The target was PqqA binding protein 2 from Pseudomonas putida.

Target sequence: MNLIDRQQALALGRGLRLDWEPRKACHVLLYAGGIIELNASAGWVLELLDGHSTVATVIDRLAQRFPNVPGLEEDVLAFLEVARAKSWIE

Starting antibody Fv, each chain numbered sequentially: VH: EVQLVESGGGLVQPGGSLRLSCAASGFYIIYLGMNWVRQAPGKGLEWVGQIRRKSNGYTTHYAESVKGRFTISRDDSKNSLYLQMNSLKTEDTAVYYCARRESSLVLLESYWGQGTTVTVSS VL: DIVMTQTPLSLSVTPGQPASISCKSSQSLLNSNGKNYLNWVLQKPGQSPQRLIYEASKRDSGVPDRFSGSGSGTDFTLKISRVEAEDVGVYYCMQYLSNPTFGQGTKLEIK

Predicted complex (target, then binder):
Amino acid sequence: MNLIDRQQALALGRGLRLDWEPRKACHVLLYAGGIIELNASAGWVLELLDGHSTVATVIDRLAQRFPNVPGLEEDVLAFLEVARAKSWIE
Amino acid sequence: EVQLVESGGGLVQPGGSLRLSCAASGFYIIYLGMNWVRQAPGKGLEWVGQIRRKSNGYTTHYAESVKGRFTISRDDSKNSLYLQMNSLKTEDTAVYYCARRESSLVLLESYWGQGTTVTVSS
Amino acid sequence: DIVMTQTPLSLSVTPGQPASISCKSSQSLLNSNGKNYLNWVLQKPGQSPQRLIYEASKRDSGVPDRFSGSGSGTDFTLKISRVEAEDVGVYYCMQYLSNPTFGQGTKLEIK
Repeated sequence: MNLIDRQQALALGRGLRLDWEPRKACHVLLYAGGIIELNASAGWVLELLDGHSTVATVIDRLAQRFPNVPGLEEDVLAFLEVARAKSWIE
Repeated sequence: EVQLVESGGGLVQPGGSLRLSCAASGFYIIYLGMNWVRQAPGKGLEWVGQIRRKSNGYTTHYAESVKGRFTISRDDSKNSLYLQMNSLKTEDTAVYYCARRESSLVLLESYWGQGTTVTVSS
Repeated sequence: DIVMTQTPLSLSVTPGQPASISCKSSQSLLNSNGKNYLNWVLQKPGQSPQRLIYEASKRDSGVPDRFSGSGSGTDFTLKISRVEAEDVGVYYCMQYLSNPTFGQGTKLEIK
């Protein structure tokens, strides 16, 4: 089992760019083959991935933005696993 | 690819038992609560039960229609969810789906398996 | 358990016309954090269910903007502004405030 480590730093996958699409009020991932629309929560997580901040730090920042969310850490870790599987992050 | 694949369905007589499996790939279920949902032929969706994650003690909850007869378990090291069904009745005939439990912040896409069919008849 | 009641149970719509589905819950789905814990789910013929709307009013990624959800507390509505052939299937409301429960479903057909 290759779990996401709380102490690792993550970034968007190579060749991907996170952008805001005002017409749809959502974040999008841009890549050479097209565009992926993100739900709001996914966009919020991805915009915090700068390649230097640890996963623990990202979770702390989200908890400050969204206080009193039960299971926030586990939800973020599960999302990051899916994003890694989709090659959205590295 | 993110997938949930159910298996173990089949034909069984009333009073019999059957064990369903749900194998996850492309993500790890260890972070998540998991649900079983069923759909009888020509009917709507009915929640069967859930199992919480390890940090919540793997606690389980069941719909009244199955309580005492069905047991949900998980093996996080195999990335798998199970449904043990005992004392089966004809009304348990359905397609059974596994699904990730919905989170408060809704970070994840909604993934349902393709389902496995259980038929309870004499 | 929270009981979810949908109306109508069946709906036949001419293409291009609007459709509206109501869902009522036996308890408020509005949490103290200001969020309504209600999803709308579509099951197209021969397919597994898919989420359309979460938090009562937010479209999931890739869901066309002709779908909109509204309501709060115990009364919720899904609207399709212009029904298309690809919209056929059974629509369910689902609460996830507690042990999840579904409405009975609304079958949408094209006339």

All structures and binding effects were predicted by computation, and none was measured.

## Round 1: H:26 and H:106

H:G26N and H:V106L came first (H: and L: mark the heavy and light chains; target residues have no prefix). H:Gly26 in CDR-H1 had grazed Glu81 and Ala85, and H:Val106 in CDR-H3 had grazed Asn39 and Ser41. Predicted binding was essentially unchanged, so the starting design remained the template. In a shifted pose, H:Asn26 brushed Val82 and the H:Leu106 backbone hydrogen-bonded to Asn39, but packing lost elsewhere may have cancelled any gain.

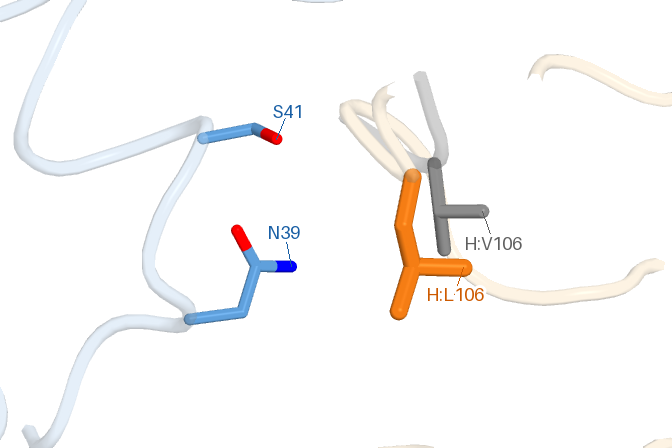
H:V106L beside Asn39 and Ser41, with the old side chain gray, the new one orange and target residues blue. Dashes in these pictures mark polar contacts in a single prediction; only those that persist from model to model count as bonds in the text.

## Round 2: H:106

H:V106N replaced the same loosely engaged valine. Predicted binding improved greatly, and this became the template. The pose shifted, and the H:Asn106 backbone hydrogen-bonded to both Asn39 and Ser41. Asparagine probably suited this polar patch better than valine or leucine, helping the backbone settle.

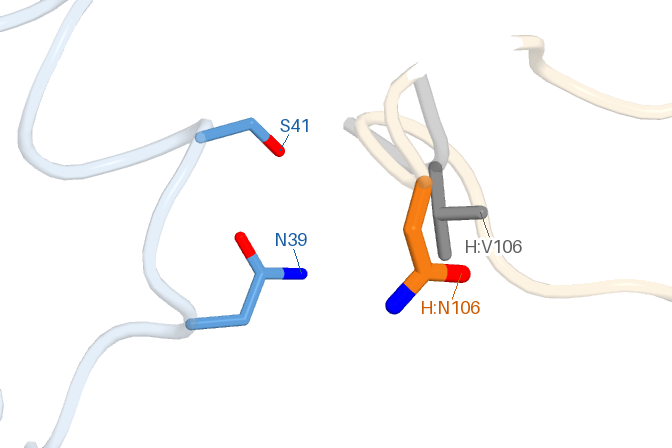
H:V106N beside Asn39 and Ser41.

## Round 3: H:104 and H:106

H:S104L replaced a serine bonded to Pro70 and Asp75, and H:N106S replaced the asparagine bonded to Asn39 and Ser41. The pair reduced predicted binding. Both new residues made only glancing contact, suggesting that CDR-H3 had lost its anchoring.

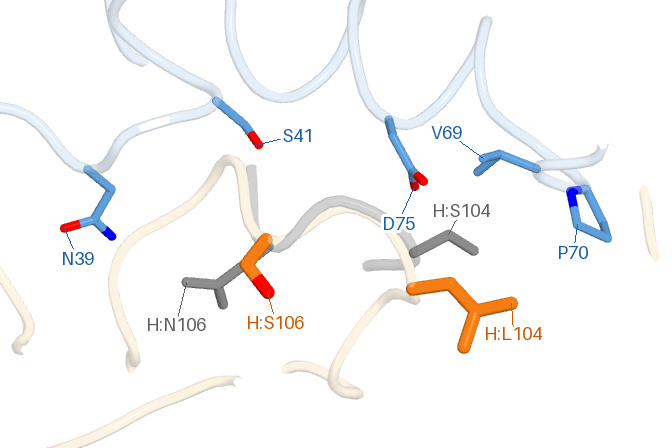
H:S104L and H:N106S near Asn39, Ser41, Pro70 and Asp75.

## Round 4: L:31

L:N31S shortened a CDR-L1 residue that had skimmed Asn68 and Pro70. Predicted binding stayed about the same, and the template was kept. Serine found no lasting contact, consistent with a peripheral position.

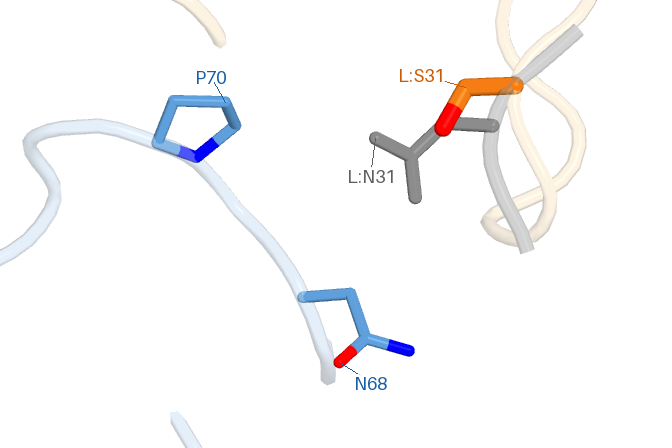
L:N31S near Asn68 and Pro70.

## Round 5: CDR-H3 and CDR-L1

This round combined H:R101L, H:S104T, L:N33K and L:Y37L. H:Arg101 had formed salt bridges with Glu74 and Asp75, H:Ser104 and L:Tyr37 had rested against Pro70, and L:Asn33 had brushed the Pro67–Val69 loop.

Predicted binding was reduced. H:Thr104 kept the serine's bonds and L:Lys33 bonded to the Asn68 backbone, but neither leucine held on to the target. Removing a positive charge beside two acidic residues was one plausible cost.

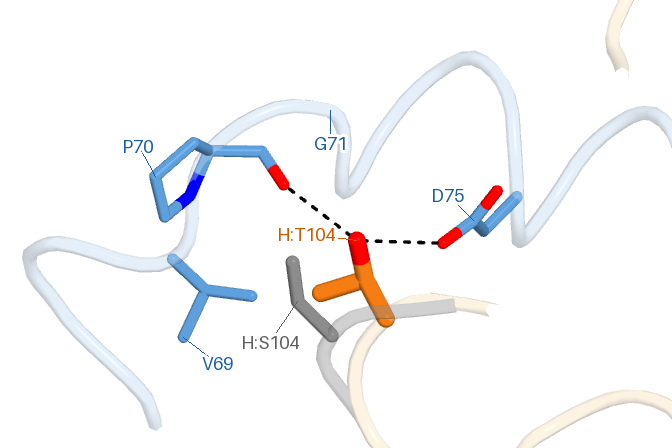
H:S104T near Val69, Pro70, Gly71 and Asp75.

## Round 6: H:103 and H:107

H:S103Q changed a serine bonded to Asp75, while H:L107P changed a leucine lying against Ser41, Val45, Asp75, Val76 and Phe79. A slight improvement in predicted binding made this the template.

As the pose shifted, H:Gln103 bonded to the Asp75 backbone. H:Pro107 gave up Val45 and Val76 but gained a backbone hydrogen bond to Asn39. Proline may have stiffened the loop usefully, though neither substitution was tested alone.

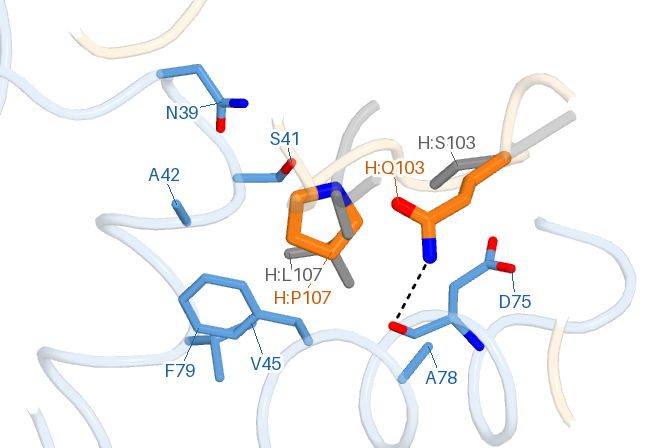
H:L107P and H:S103Q near Asn39, Ser41, Asp75 and Phe79.

## Round 7: H:105

H:L105R replaced a leucine nestled against Phe66 and Leu72, its backbone bonded to Ser41 and Asp75. Predicted binding was sharply reduced. Arginine lay instead against Val69 and Pro70 and bonded to the Asn68 backbone. The hydrophobic pocket probably could not accommodate its charge.

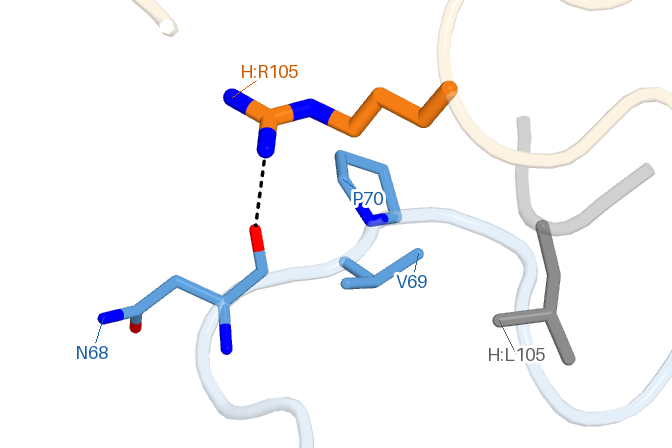
H:L105R near Asn68, Val69 and Pro70, with the old binder laid onto the new pose.

## Round 8: H:105 and L:61

H:L105F changed the same pocket leucine, and L:S61Y changed a CDR-L2 serine that touched Leu38 and bonded to the Asn39 backbone. Together they improved predicted binding, and both entered the template.

H:Phe105 kept the leucine's contacts and added Trp44, Leu62 and Val76. L:Tyr61 covered Leu38, Asn39, Ala42 and Trp88. Either ring could have helped by burying more nonpolar surface.

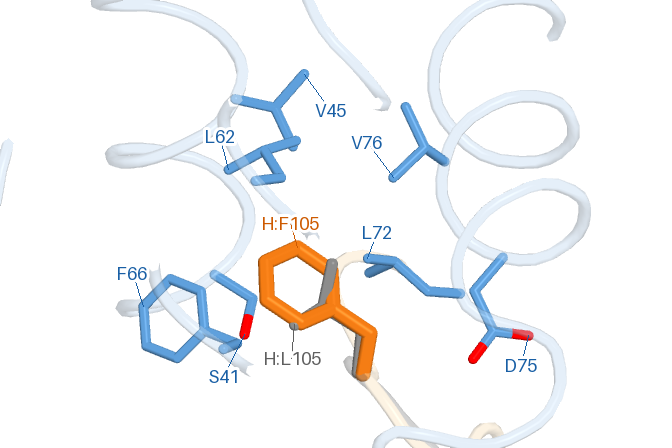
H:L105F among Leu62, Phe66, Leu72 and Val76.

## Round 9: Across CDR-H3

H:Q103N, H:F105H, H:N106V and H:P107L came together. The glutamine had bonded to Asp75, the phenylalanine had filled the pocket, and the other two had made backbone bonds to Asn39. A large reduction in predicted binding followed.

H:Asn103 and H:Val106 kept their partners, while H:Leu107 traded its Asn39 bond for packing. H:His105 lost much of the pocket, and H:Ser104 let go of Pro70 and Asp75, suggesting disruption across the loop.

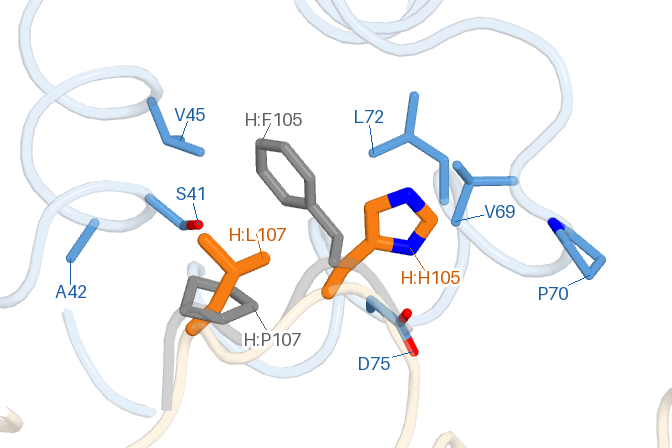
H:F105H and H:P107L near Ser41, Val45, Leu72 and Asp75.

## Round 10: CDR-H2, CDR-H3 and CDR-L2

The substitutions were H:S55Y, H:P107I, H:E109D and L:D60T. H:Ser55 had bonded to Glu74, H:Pro107 and L:Asp60 to Asn39, and H:Glu109 had formed a salt bridge with Lys86. Predicted binding was greatly reduced.

H:Tyr55 and H:Ile107 added packing, but L:Thr60 disengaged and the shorter H:Asp109 bonded to Asn39 instead of Lys86. Lost polar contacts may have outweighed the extra packing.

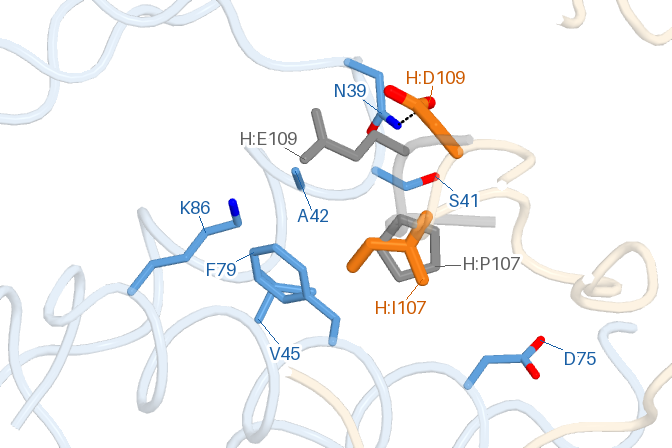
H:P107I and H:E109D near Asn39, Val45, Phe79 and Lys86.

## Round 11: H:105 and L:58

H:F105S removed the ring from the pocket, and L:K58L replaced a lysine that grazed Trp44. Predicted binding was about the same, and the template stayed. H:Ser105 contacted only Asp75, and L:Leu58 had no steady partner. The contacts did not explain this tolerance, which cautioned against crediting round 8 to phenylalanine alone.

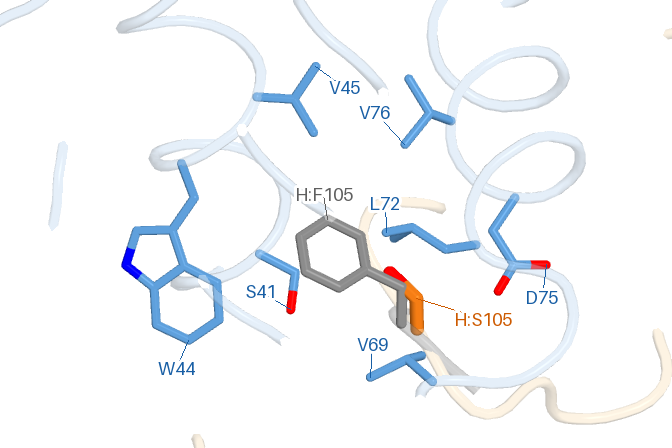
H:F105S near Trp44, Leu72, Asp75 and Val76.

## Round 12: H:30 and H:107

H:I30W replaced a CDR-H1 isoleucine touching Met1, and H:P107Y replaced the proline set against Ser41, Ala42, Asp75 and Phe79. This strongly reduced predicted binding. H:Trp30 met Leu3, while H:Tyr107 reached Val45, Leu72 and Val76 but lost the Asn39 bond. The added bulk may have displaced its neighbors, since H:Gln103 and H:Ser104 also lost contacts.

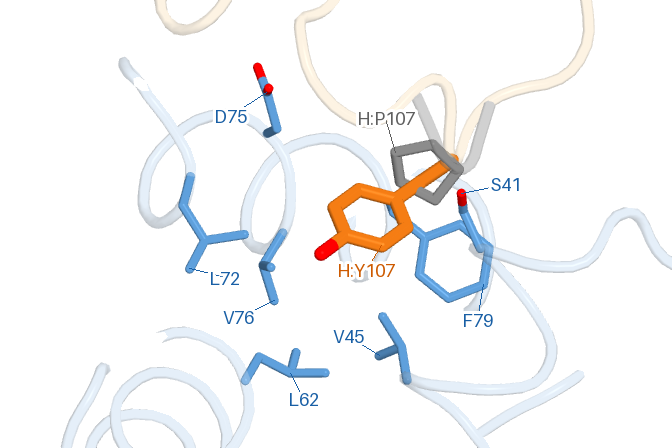
H:P107Y among Val45, Leu72, Val76 and Phe79.

## Round 13: H:108

H:L108I reshaped a side chain resting on the helical residues Ala78, Phe79 and Val82. Predicted binding was reduced. Isoleucine touched the same residues, but H:Pro107 lost its hold on Asn39 and Ala42. Branching closer to the backbone probably nudged the loop out of place.

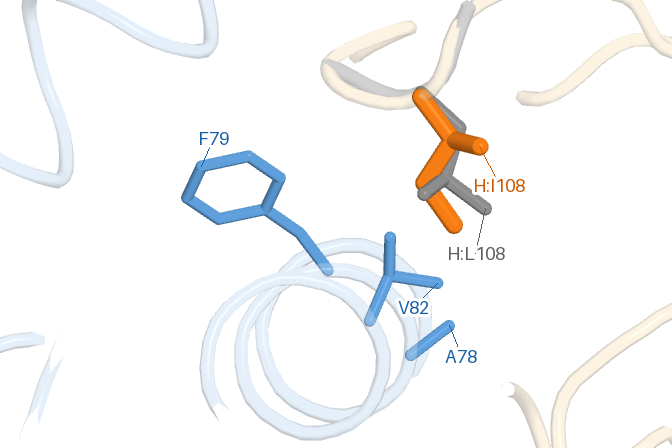
H:L108I against Ala78, Phe79 and Val82.

## Round 14: The heavy-chain CDRs

H:Y28H, H:S55K, H:Q103N and H:S104G were combined. H:Tyr28 had contacted the target's N-terminus and Glu81. H:Ser55 had bonded to Glu74, H:Gln103 to Asp75, and H:Ser104 to Pro70 and Asp75. Predicted binding improved, and all four joined the template.

H:His28 hydrogen-bonded to Glu81 and the Met1 backbone, while H:Lys55 only brushed Glu73. H:Asn103 bonded to Asp75 and touched Gly71, and H:Gly104 bonded to Pro70 backbone to backbone. Smaller residues at H:28, H:103 and H:104 may have allowed a closer polar fit, but their contributions could not be separated.

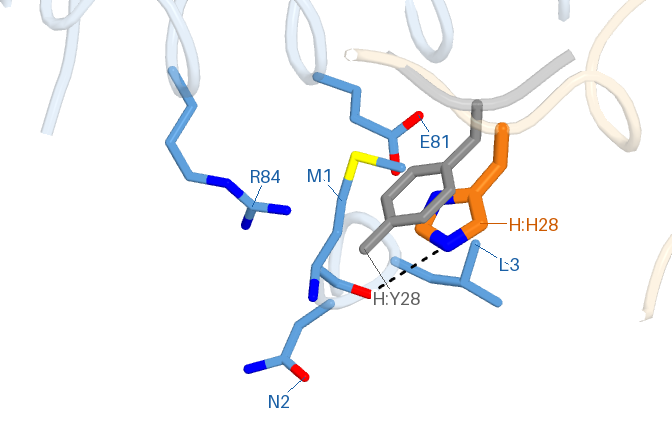
H:Y28H near Met1, Asn2, Leu3 and Glu81.

## Round 15: Three tyrosines and an arginine

This round made H:Y31W, H:R53H, H:Y111I and L:Y54H. H:Tyr31 had lain against Leu3, Leu77, Ala78 and Glu81, and H:Arg53 had formed a salt bridge with Glu74. H:Tyr111 had grazed Val82, and framework L:Tyr54 had bonded to Ala40 and Ser41. With predicted binding practically unchanged, the template was retained.

Both histidines kept packing but lost the polar bonds, and H:Ile111 made no lasting contact. A bond from H:Trp31 to Glu81 and a salt bridge from H:Lys55 to Glu73 may have compensated.

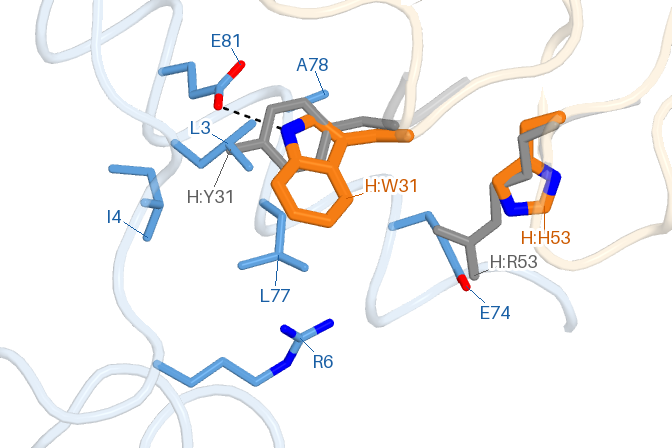
H:Y31W and H:R53H near Leu3, Glu74, Leu77 and Glu81.

## Round 16: CDR-H3 and CDR-L2

H:N103Q, H:G104L and H:L108I altered residues contacting Asp75, Pro70 and the Phe79 patch, respectively, while L:Y61S removed the ring spanning Leu38 and Trp88. The set reduced predicted binding.

H:Gln103 still bonded to Asp75 and H:Ile108 kept its partners, but H:Leu104 lost the Pro70 bond and L:Ser61 no longer reached Ala42 or Trp88. These losses may have mattered, although H:L108I had been unfavorable even alone.

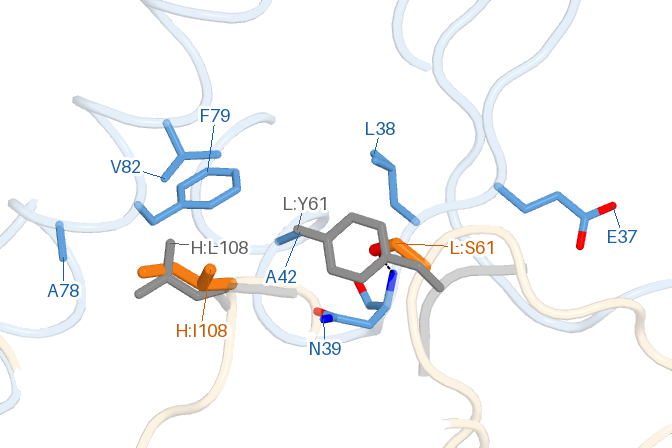
L:Y61S and H:L108I near Leu38, Asn39, Ala42, Phe79 and Val82.

## What the predictions favored

The round 14 design was the best overall, with predicted binding greatly improved over the start. It carried H:Y28H, H:S55K, H:S103N, H:S104G, H:L105F, H:V106N, H:L107P and L:S61Y.

Final sequence: VH: EVQLVESGGGLVQPGGSLRLSCAASGFHIIYLGMNWVRQAPGKGLEWVGQIRRKKNGYTTHYAESVKGRFTISRDDSKNSLYLQMNSLKTEDTAVYYCARRENGFNPLESYWGQGTTVTVSS VL: DIVMTQTPLSLSVTPGQPASISCKSSQSLLNSNGKNYLNWVLQKPGQSPQRLIYEASKRDYGVPDRFSGSGSGTDFTLKISRVEAEDVGVYYCMQYLSNPTFGQGTKLEIK

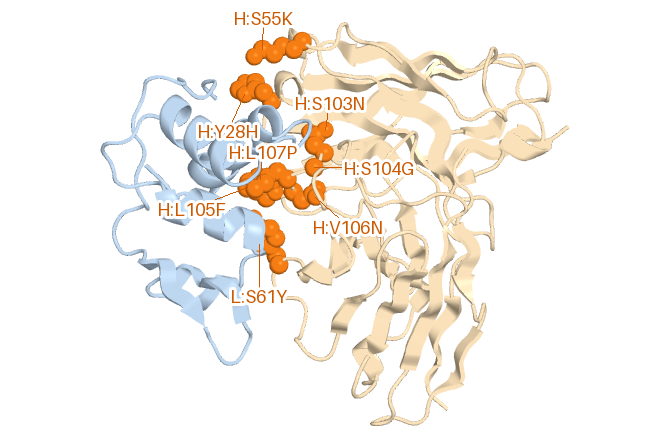
The final complex, with the target pale blue, the binder pale orange and side chains that differ from the start as orange spheres.

The predictions favored a CDR-H3 held by backbone hydrogen bonds to Asn39, Ser41, Pro70 and Asp75. Asparagine at H:106 had the clearest support, as the only substitution to improve predicted binding alone. The best loop also had a polar residue at H:103, glycine at H:104, proline at H:107 and leucine at H:108. Phenylalanine at H:105 filled the hydrophobic pocket, although serine was tolerated in one pairing.

Around this core, the favored design placed rings at H:28 and H:31 against Leu3 and Glu81, tyrosine at L:61 against Leu38 and Trp88, and glutamate at H:109 opposite Lys86.

The predictions argued directly against arginine at H:105 and isoleucine at H:108. Combined substitutions also cast doubt on leucine at H:104, larger residues in place of H:Pro107, and loss of the salt bridges at H:101 or H:109. Extra packing was generally not favored when it cost the loop its hydrogen bonds.